A binder for this site on the large subunit of a phage terminase faces a mixed chemical problem. The surface, built from short helices, a strand and loops, places greasy and aromatic side chains beside acidic ones and exposed backbone. Covering the nonpolar parts releases water, which is favorable, but any polar group buried along the way needs a new partner.

The target sequence is: MKIPISDLLIVGAWDIAQGKNARSCYNSVITLGKHEPTGYIFVLDEYASKEPAHVYIDVIIRKIKQYRHRSFNVETINAQHEYYRQLQERVRQEGLYTCRVNDVKSHKSSKDERIQSMEPMLHNKTLILNDRHTMLLDQMAQYPFGDYVDSLDALQQALESVFRPKTRLVKKPGWL

The starting design, a helical minibinder of 67 residues, is: MEKYKKLFDQLIRYFLKKAAKLGKNDPELFKKILDEFLKKPPKTFKEYMKKLQEAYKKFLKEAEKNQ

All structures and effects on binding described here come from computation, and none has been measured. Each design is made from the best one so far, called the parent, and is compared with it. Mutations always refer to the binder. The starting design has no reliably modelled position on the target.

The first design combines Y14R in helix 1 with I33F in helix 2, and the pair is predicted to impair binding. One mutation trades an aromatic ring for a positive charge, while the other enlarges a nonpolar side chain. Neither parent nor variant docks convincingly, so contacts cannot explain the result, and the two effects cannot be separated. Both mutations are dropped.

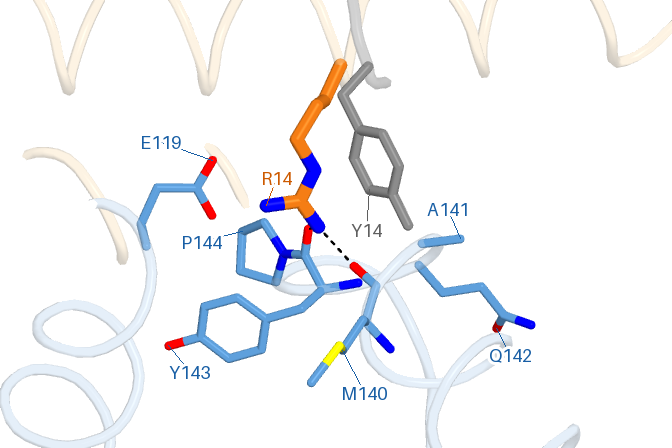
Y14R near target Glu119 and Met140 to Pro144, with the old side chain in gray, the new one in orange and target residues in blue. Only one of the repeated predictions is pictured each time, with dashes for its possible hydrogen bonds; the description keeps to bonds found in a majority of the models.

K50E, in helix 3, is predicted to leave binding about the same. It reverses a charge, but the binder's placement is uncertain both before and after, so we learn little about what this position prefers. The starting design remains the parent.

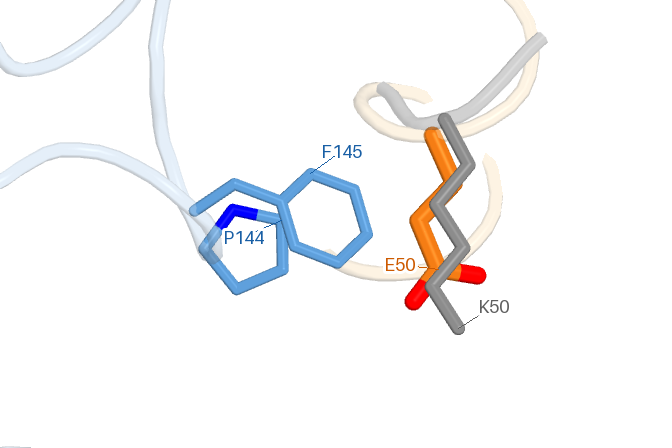
K50E, shown with target Pro144 and Phe145.

K3G, in the loop at the binder's N-terminus, is predicted to improve binding greatly. The binder now takes up a well-defined position, with Gly3 just grazing the target's Leu122, His123, Lys125 and Thr126. Such light contact hardly accounts for so large a gain. Glycine has no side chain and allows unusual backbone angles, so it may let this end of the chain settle where a lysine would be in the way. This design becomes the parent.

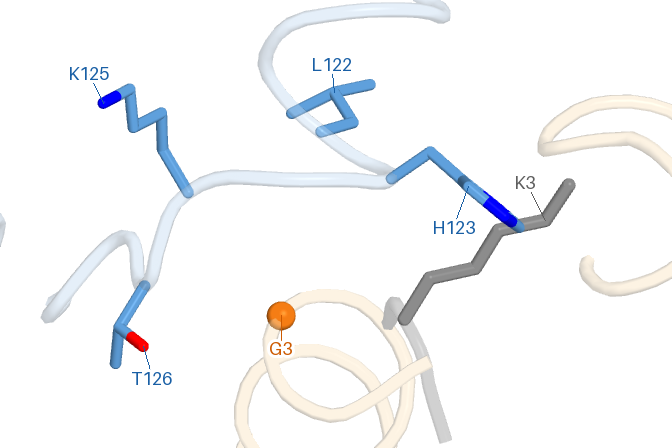
K3G, shown with target Leu122, His123, Lys125 and Thr126.

With L7M in helix 1, the prediction is that binding is severely impaired. The parent's Leu7 rests against the target's Leu129 and Met140, whereas the variant cannot be placed with confidence. Methionine is also hydrophobic, but it is longer, unbranched and more flexible, which suggests that this patch needs the shape of leucine as well as its greasiness. Leu7 stays.

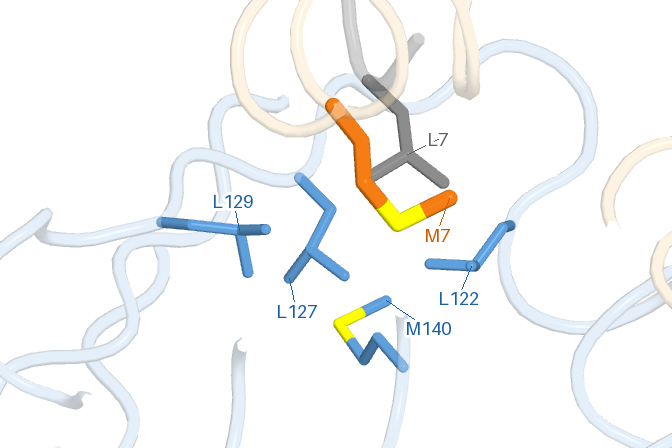
L7M, shown with target Leu122, Leu127, Leu129 and Met140.

Y14N, further along helix 1, is predicted to impair binding sharply. In the parent, Tyr14 lies against the target's Leu137, Asp138 and Ala141 and hydrogen-bonds to Asp138, so one side chain serves both nonpolar and polar neighbors. With asparagine, the defined docking is lost. Its short amide can form hydrogen bonds, but probably cannot cover the same surface or reach as far. The tyrosine is kept.

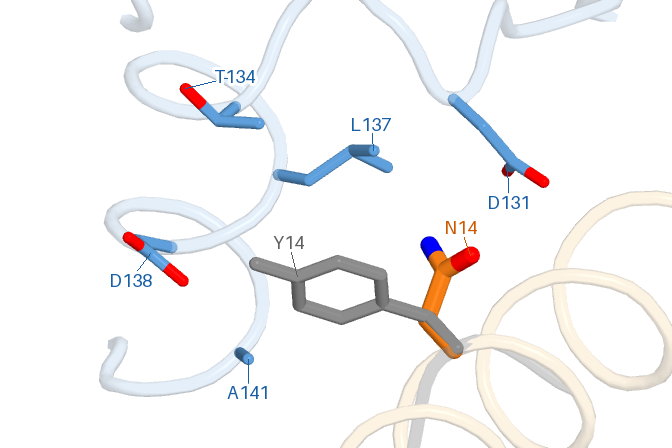
Y14N, shown with target Asp131, Thr134, Leu137, Asp138 and Ala141.

The next design carries Q53D in helix 3 and is predicted to impair binding. The parent's Gln53 hydrogen-bonds to the target backbone at Ala141, Gln142 and Tyr143 and leans on Gln142. Asp53 only brushes Ala141, Gln142 and Phe145. Aspartate is shorter and cannot donate a hydrogen bond to a backbone carbonyl, which likely explains the loss.

The rest of the interface also shifts. Binder Gly3 gains a backbone hydrogen bond with Asn124 and binder Met49 meets Met140, but binder Lys6, Tyr14 and Phe45 lose contact with the target's Tyr40, Ala141 and Tyr143, respectively. The parent is unchanged.

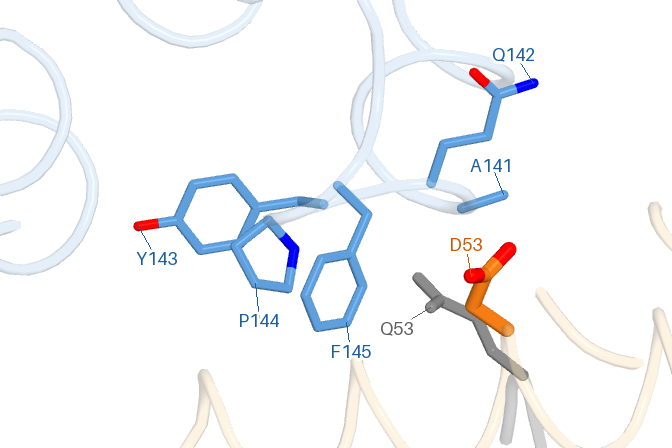
Q53D, shown with target Ala141 through Phe145.

M1R at the N-terminus and K18E in helix 1 are together predicted to impair binding. Met1 has no consistent partner, and Arg1 only skims the target's His123 and Asn124. Lys18 lightly touches the target's Asp138, while Glu18 makes no lasting contact. Putting a negative charge near that aspartate is a plausible cost, although this design cannot assign the loss to either mutation. Neither is retained.

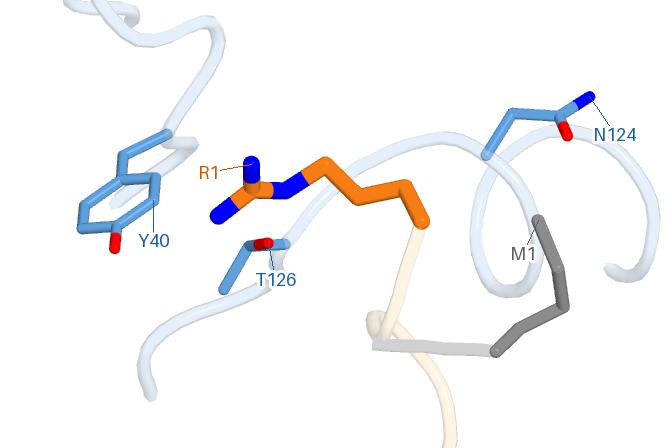
M1R, shown with target Tyr40, Asn124 and Thr126.

For K46Y, in helix 3, binding is predicted to be heavily impaired. The parent's Lys46 uses both parts of its side chain: the amine forms a salt bridge with the target's Asp112, and the carbon chain lies on Tyr143 and Pro144. The tyrosine variant has no dependable docked structure. A rigid, neutral ring gives up the charge and may also fit poorly where a flexible chain lay. The mutation is discarded.

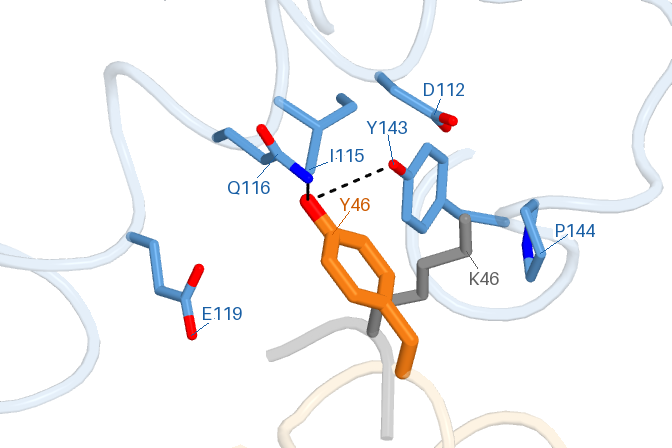
K46Y, shown with target Asp112, Ile115, Gln116, Glu119, Tyr143 and Pro144.

K46R, at the same position, is predicted to impair binding. Arginine preserves the salt bridge with Asp112 and the contact with Pro144, but no longer lies on Tyr143, and the binder's Lys50 also comes away from Pro144. In this parent, keeping the charge is apparently not enough, perhaps because the broader tip of arginine disturbs nearby packing. Lys46 remains.

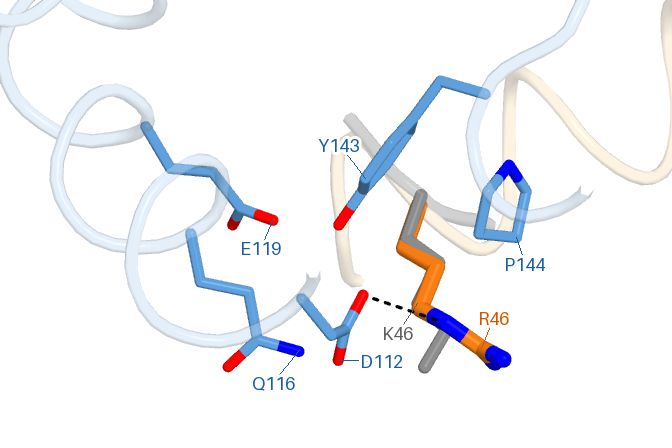
K46R, shown with target Asp112, Gln116, Glu119, Tyr143 and Pro144.

A design with Y14Q in helix 1 is predicted to impair binding by a wide margin. As with asparagine, the binder loses its clear position, and with it the tyrosine's contacts to Leu137, Asp138 and Ala141. Glutamine reaches further than asparagine, so extra length alone is no remedy. The two results suggest that the broad ring, with a hydroxyl at its end, is what suits this spot. Tyr14 stays in place.

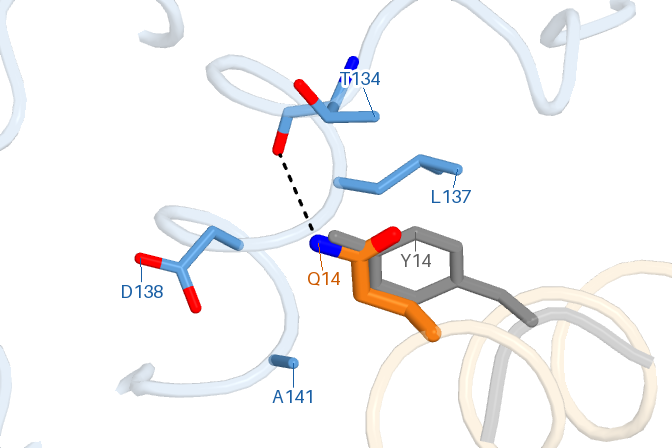
Y14Q, shown with target Thr134, Leu137, Asp138 and Ala141.

The mutation K50I, in helix 3, is predicted to improve binding. Lys50 and Ile50 both sit against the target's Pro144 and Phe145, so the partners are the same. Those partners are nonpolar, and isoleucine probably covers them without the cost of confining a long, charged chain. The earlier neutral result for glutamate is no real test of this idea, since that parent had no settled interface. Ile50 joins Gly3 in the new parent.

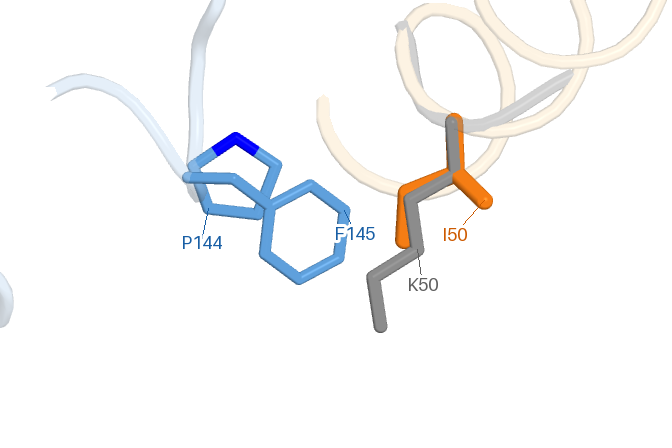
K50I, shown with target Pro144 and Phe145.

Q10W, in helix 1, is predicted to impair binding drastically. Gln10 hydrogen-bonds to the target backbone at Leu127 and Leu129 and also rests on Leu129. With tryptophan there is no trustworthy placement. A glutamine amide can both donate and accept hydrogen bonds, which suits the exposed edge of a strand, whereas the bulky indole only donates and may not fit. Gln10 is kept.

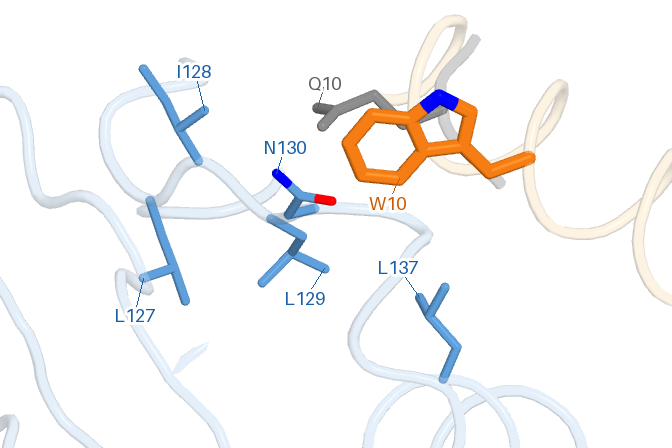
Q10W, shown with target Leu127 through Asn130 and Leu137.

Pairing F15H in helix 1 with M49Y in helix 3 is predicted to impair binding strongly. His15 touches the target's Ala141, as Phe15 does. Met49 lies on Ala141 and Tyr143, while Tyr49 keeps Tyr143, leaves Ala141 and reaches Ile115 and Met140. Nearby, binder Lys46 loses its packing on Tyr143, and binder Gln53 loses its hydrogen bond to that residue's backbone. The larger tyrosine may displace helix 3, or the more polar histidine may suit Ala141 poorly; the design does not tell us which. Both are set aside.

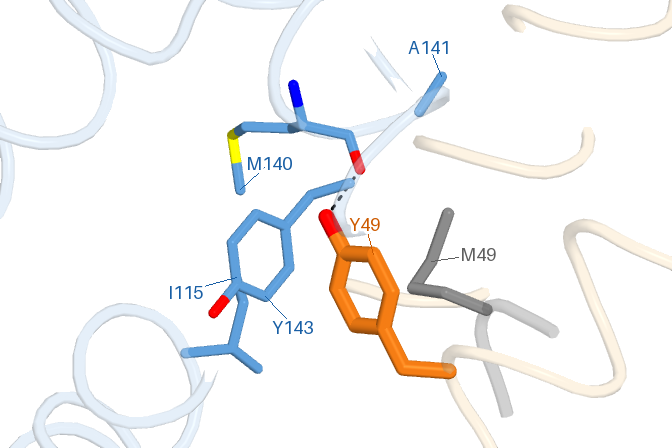
M49Y, shown with target Ile115, Met140, Ala141 and Tyr143.

K6L in helix 1, combined with K46R in helix 3, is predicted to improve binding. Lys6 hydrogen-bonds to the target's Tyr40 and touches Ile128, whereas Leu6 settles on Thr126. At position 46, lysine and arginine both lie on Tyr143 and Pro144, and neither forms the Asp112 salt bridge seen earlier. Binder Gly3 gains a backbone hydrogen bond with Asn124, while binder Phe45 loses a backbone-mediated one with Glu119.

It is tempting to credit the leucine, since K46R alone was unfavorable. However, that comparison was made with Lys50 in place of Ile50, and K6L is never tested alone. The gain belongs to the pair, and both are carried forward.

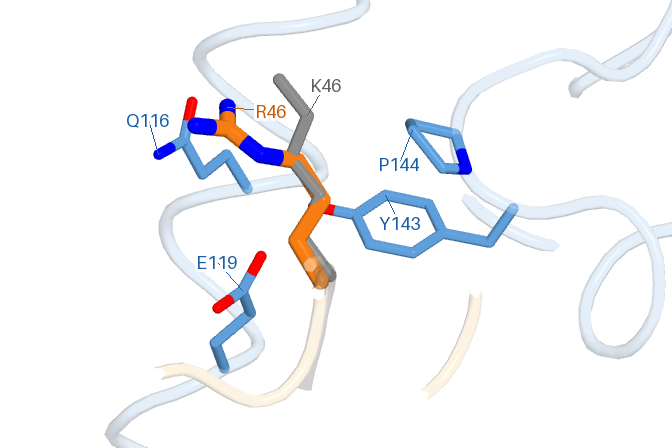
K46R, shown with target Gln116, Glu119, Tyr143 and Pro144.

When M49Q is introduced in helix 3, binding is predicted to be greatly impaired. Glutamine gives up methionine's packing on Ala141 and Tyr143 for a hydrogen bond to the backbone of Met140. Helix 1 also changes partners: Gln10 and Arg13 engage the target's Asp131 and Leu11 meets Ala141, but Leu6 leaves Thr126 and Leu7 leaves Met140. The backbone bond between Gly3 and Asn124 goes too. The new polar contacts apparently do not pay for the lost nonpolar fit, and Met49 is retained.

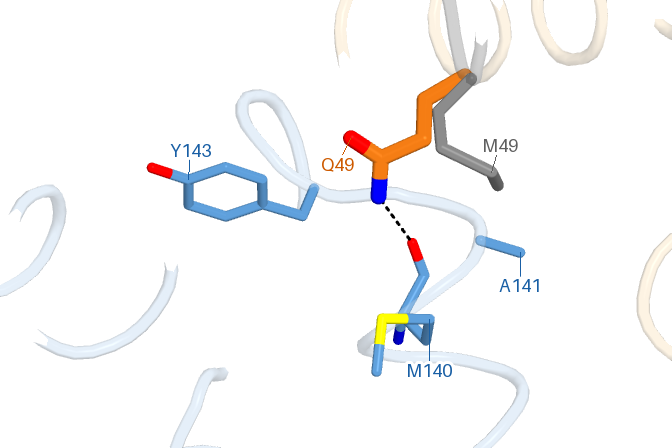
M49Q, shown with target Met140, Ala141 and Tyr143.

F15M, in helix 1, is predicted to improve binding. Both phenylalanine and methionine contact the target's Ala141, so the contacts do not explain the gain. A slimmer, flexible side chain may simply fit better while staying nonpolar. This design becomes the parent.

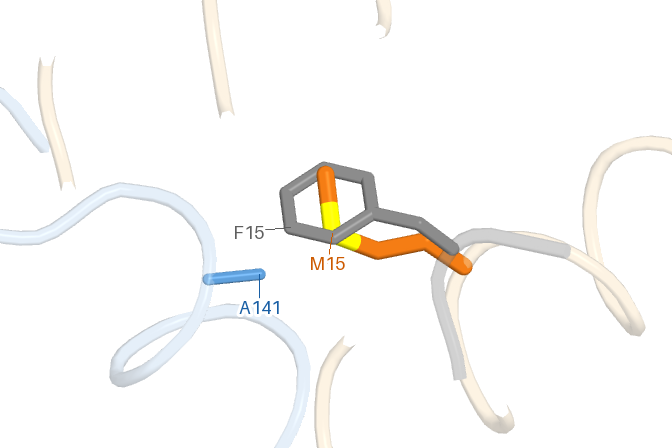
F15M, shown with target Ala141.

That design is the best overall. It carries K3G, K6L, F15M, K46R and K50I, has a confidently modelled interface, and is predicted to bind far better than the start.

Its sequence is: MEGYKLLFDQLIRYMLKKAAKLGKNDPELFKKILDEFLKKPPKTFREYMIKLQEAYKKFLKEAEKNQ

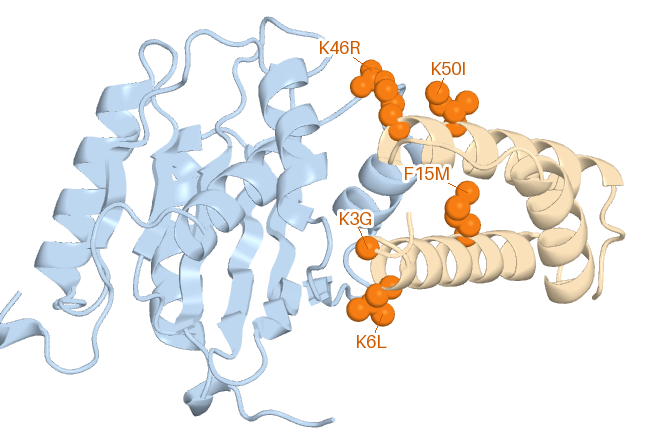
The final complex, with the target in pale blue, the binder in pale orange and side chains that differ from the start as orange spheres.

For this target, the predictions favor an interface carried by the binder's N-terminus and helices 1 and 3. Near the N-terminus they favor glycine at position 3, whose backbone pairs with the target's Asn124, followed by Tyr4 against Glu119, Leu122 and His123. Helix 1 does best with leucine at 7 on Leu129 and Met140, glutamine at 10 for the strand backbone, tyrosine at 14 across Leu137 and Asp138, and methionine at 15 on Ala141. Binder Lys17 and Lys18 supply positive charges to Asp131 and Asp138.

On helix 3, the predictions favor nonpolar side chains over the target's Ala141, Tyr143 and Phe145, provided by Phe45, Met49 and Ile50, with Gln53 bonding to the backbone from Ala141 to Tyr143. Position 46 suits a long, basic side chain, though arginine is favored only alongside Leu6 and Ile50. Tyr4, Lys17 and Phe45 are never varied, so their roles rest on modelled contacts alone.

The predictions argue against bulky rings at positions 10 and 46, amides at 14 and 49, aspartate at 53, and even the mild swap of leucine for methionine at 7. They favor close-fitting nonpolar side chains, with polar groups kept where the target's backbone or acidic residues offer a partner.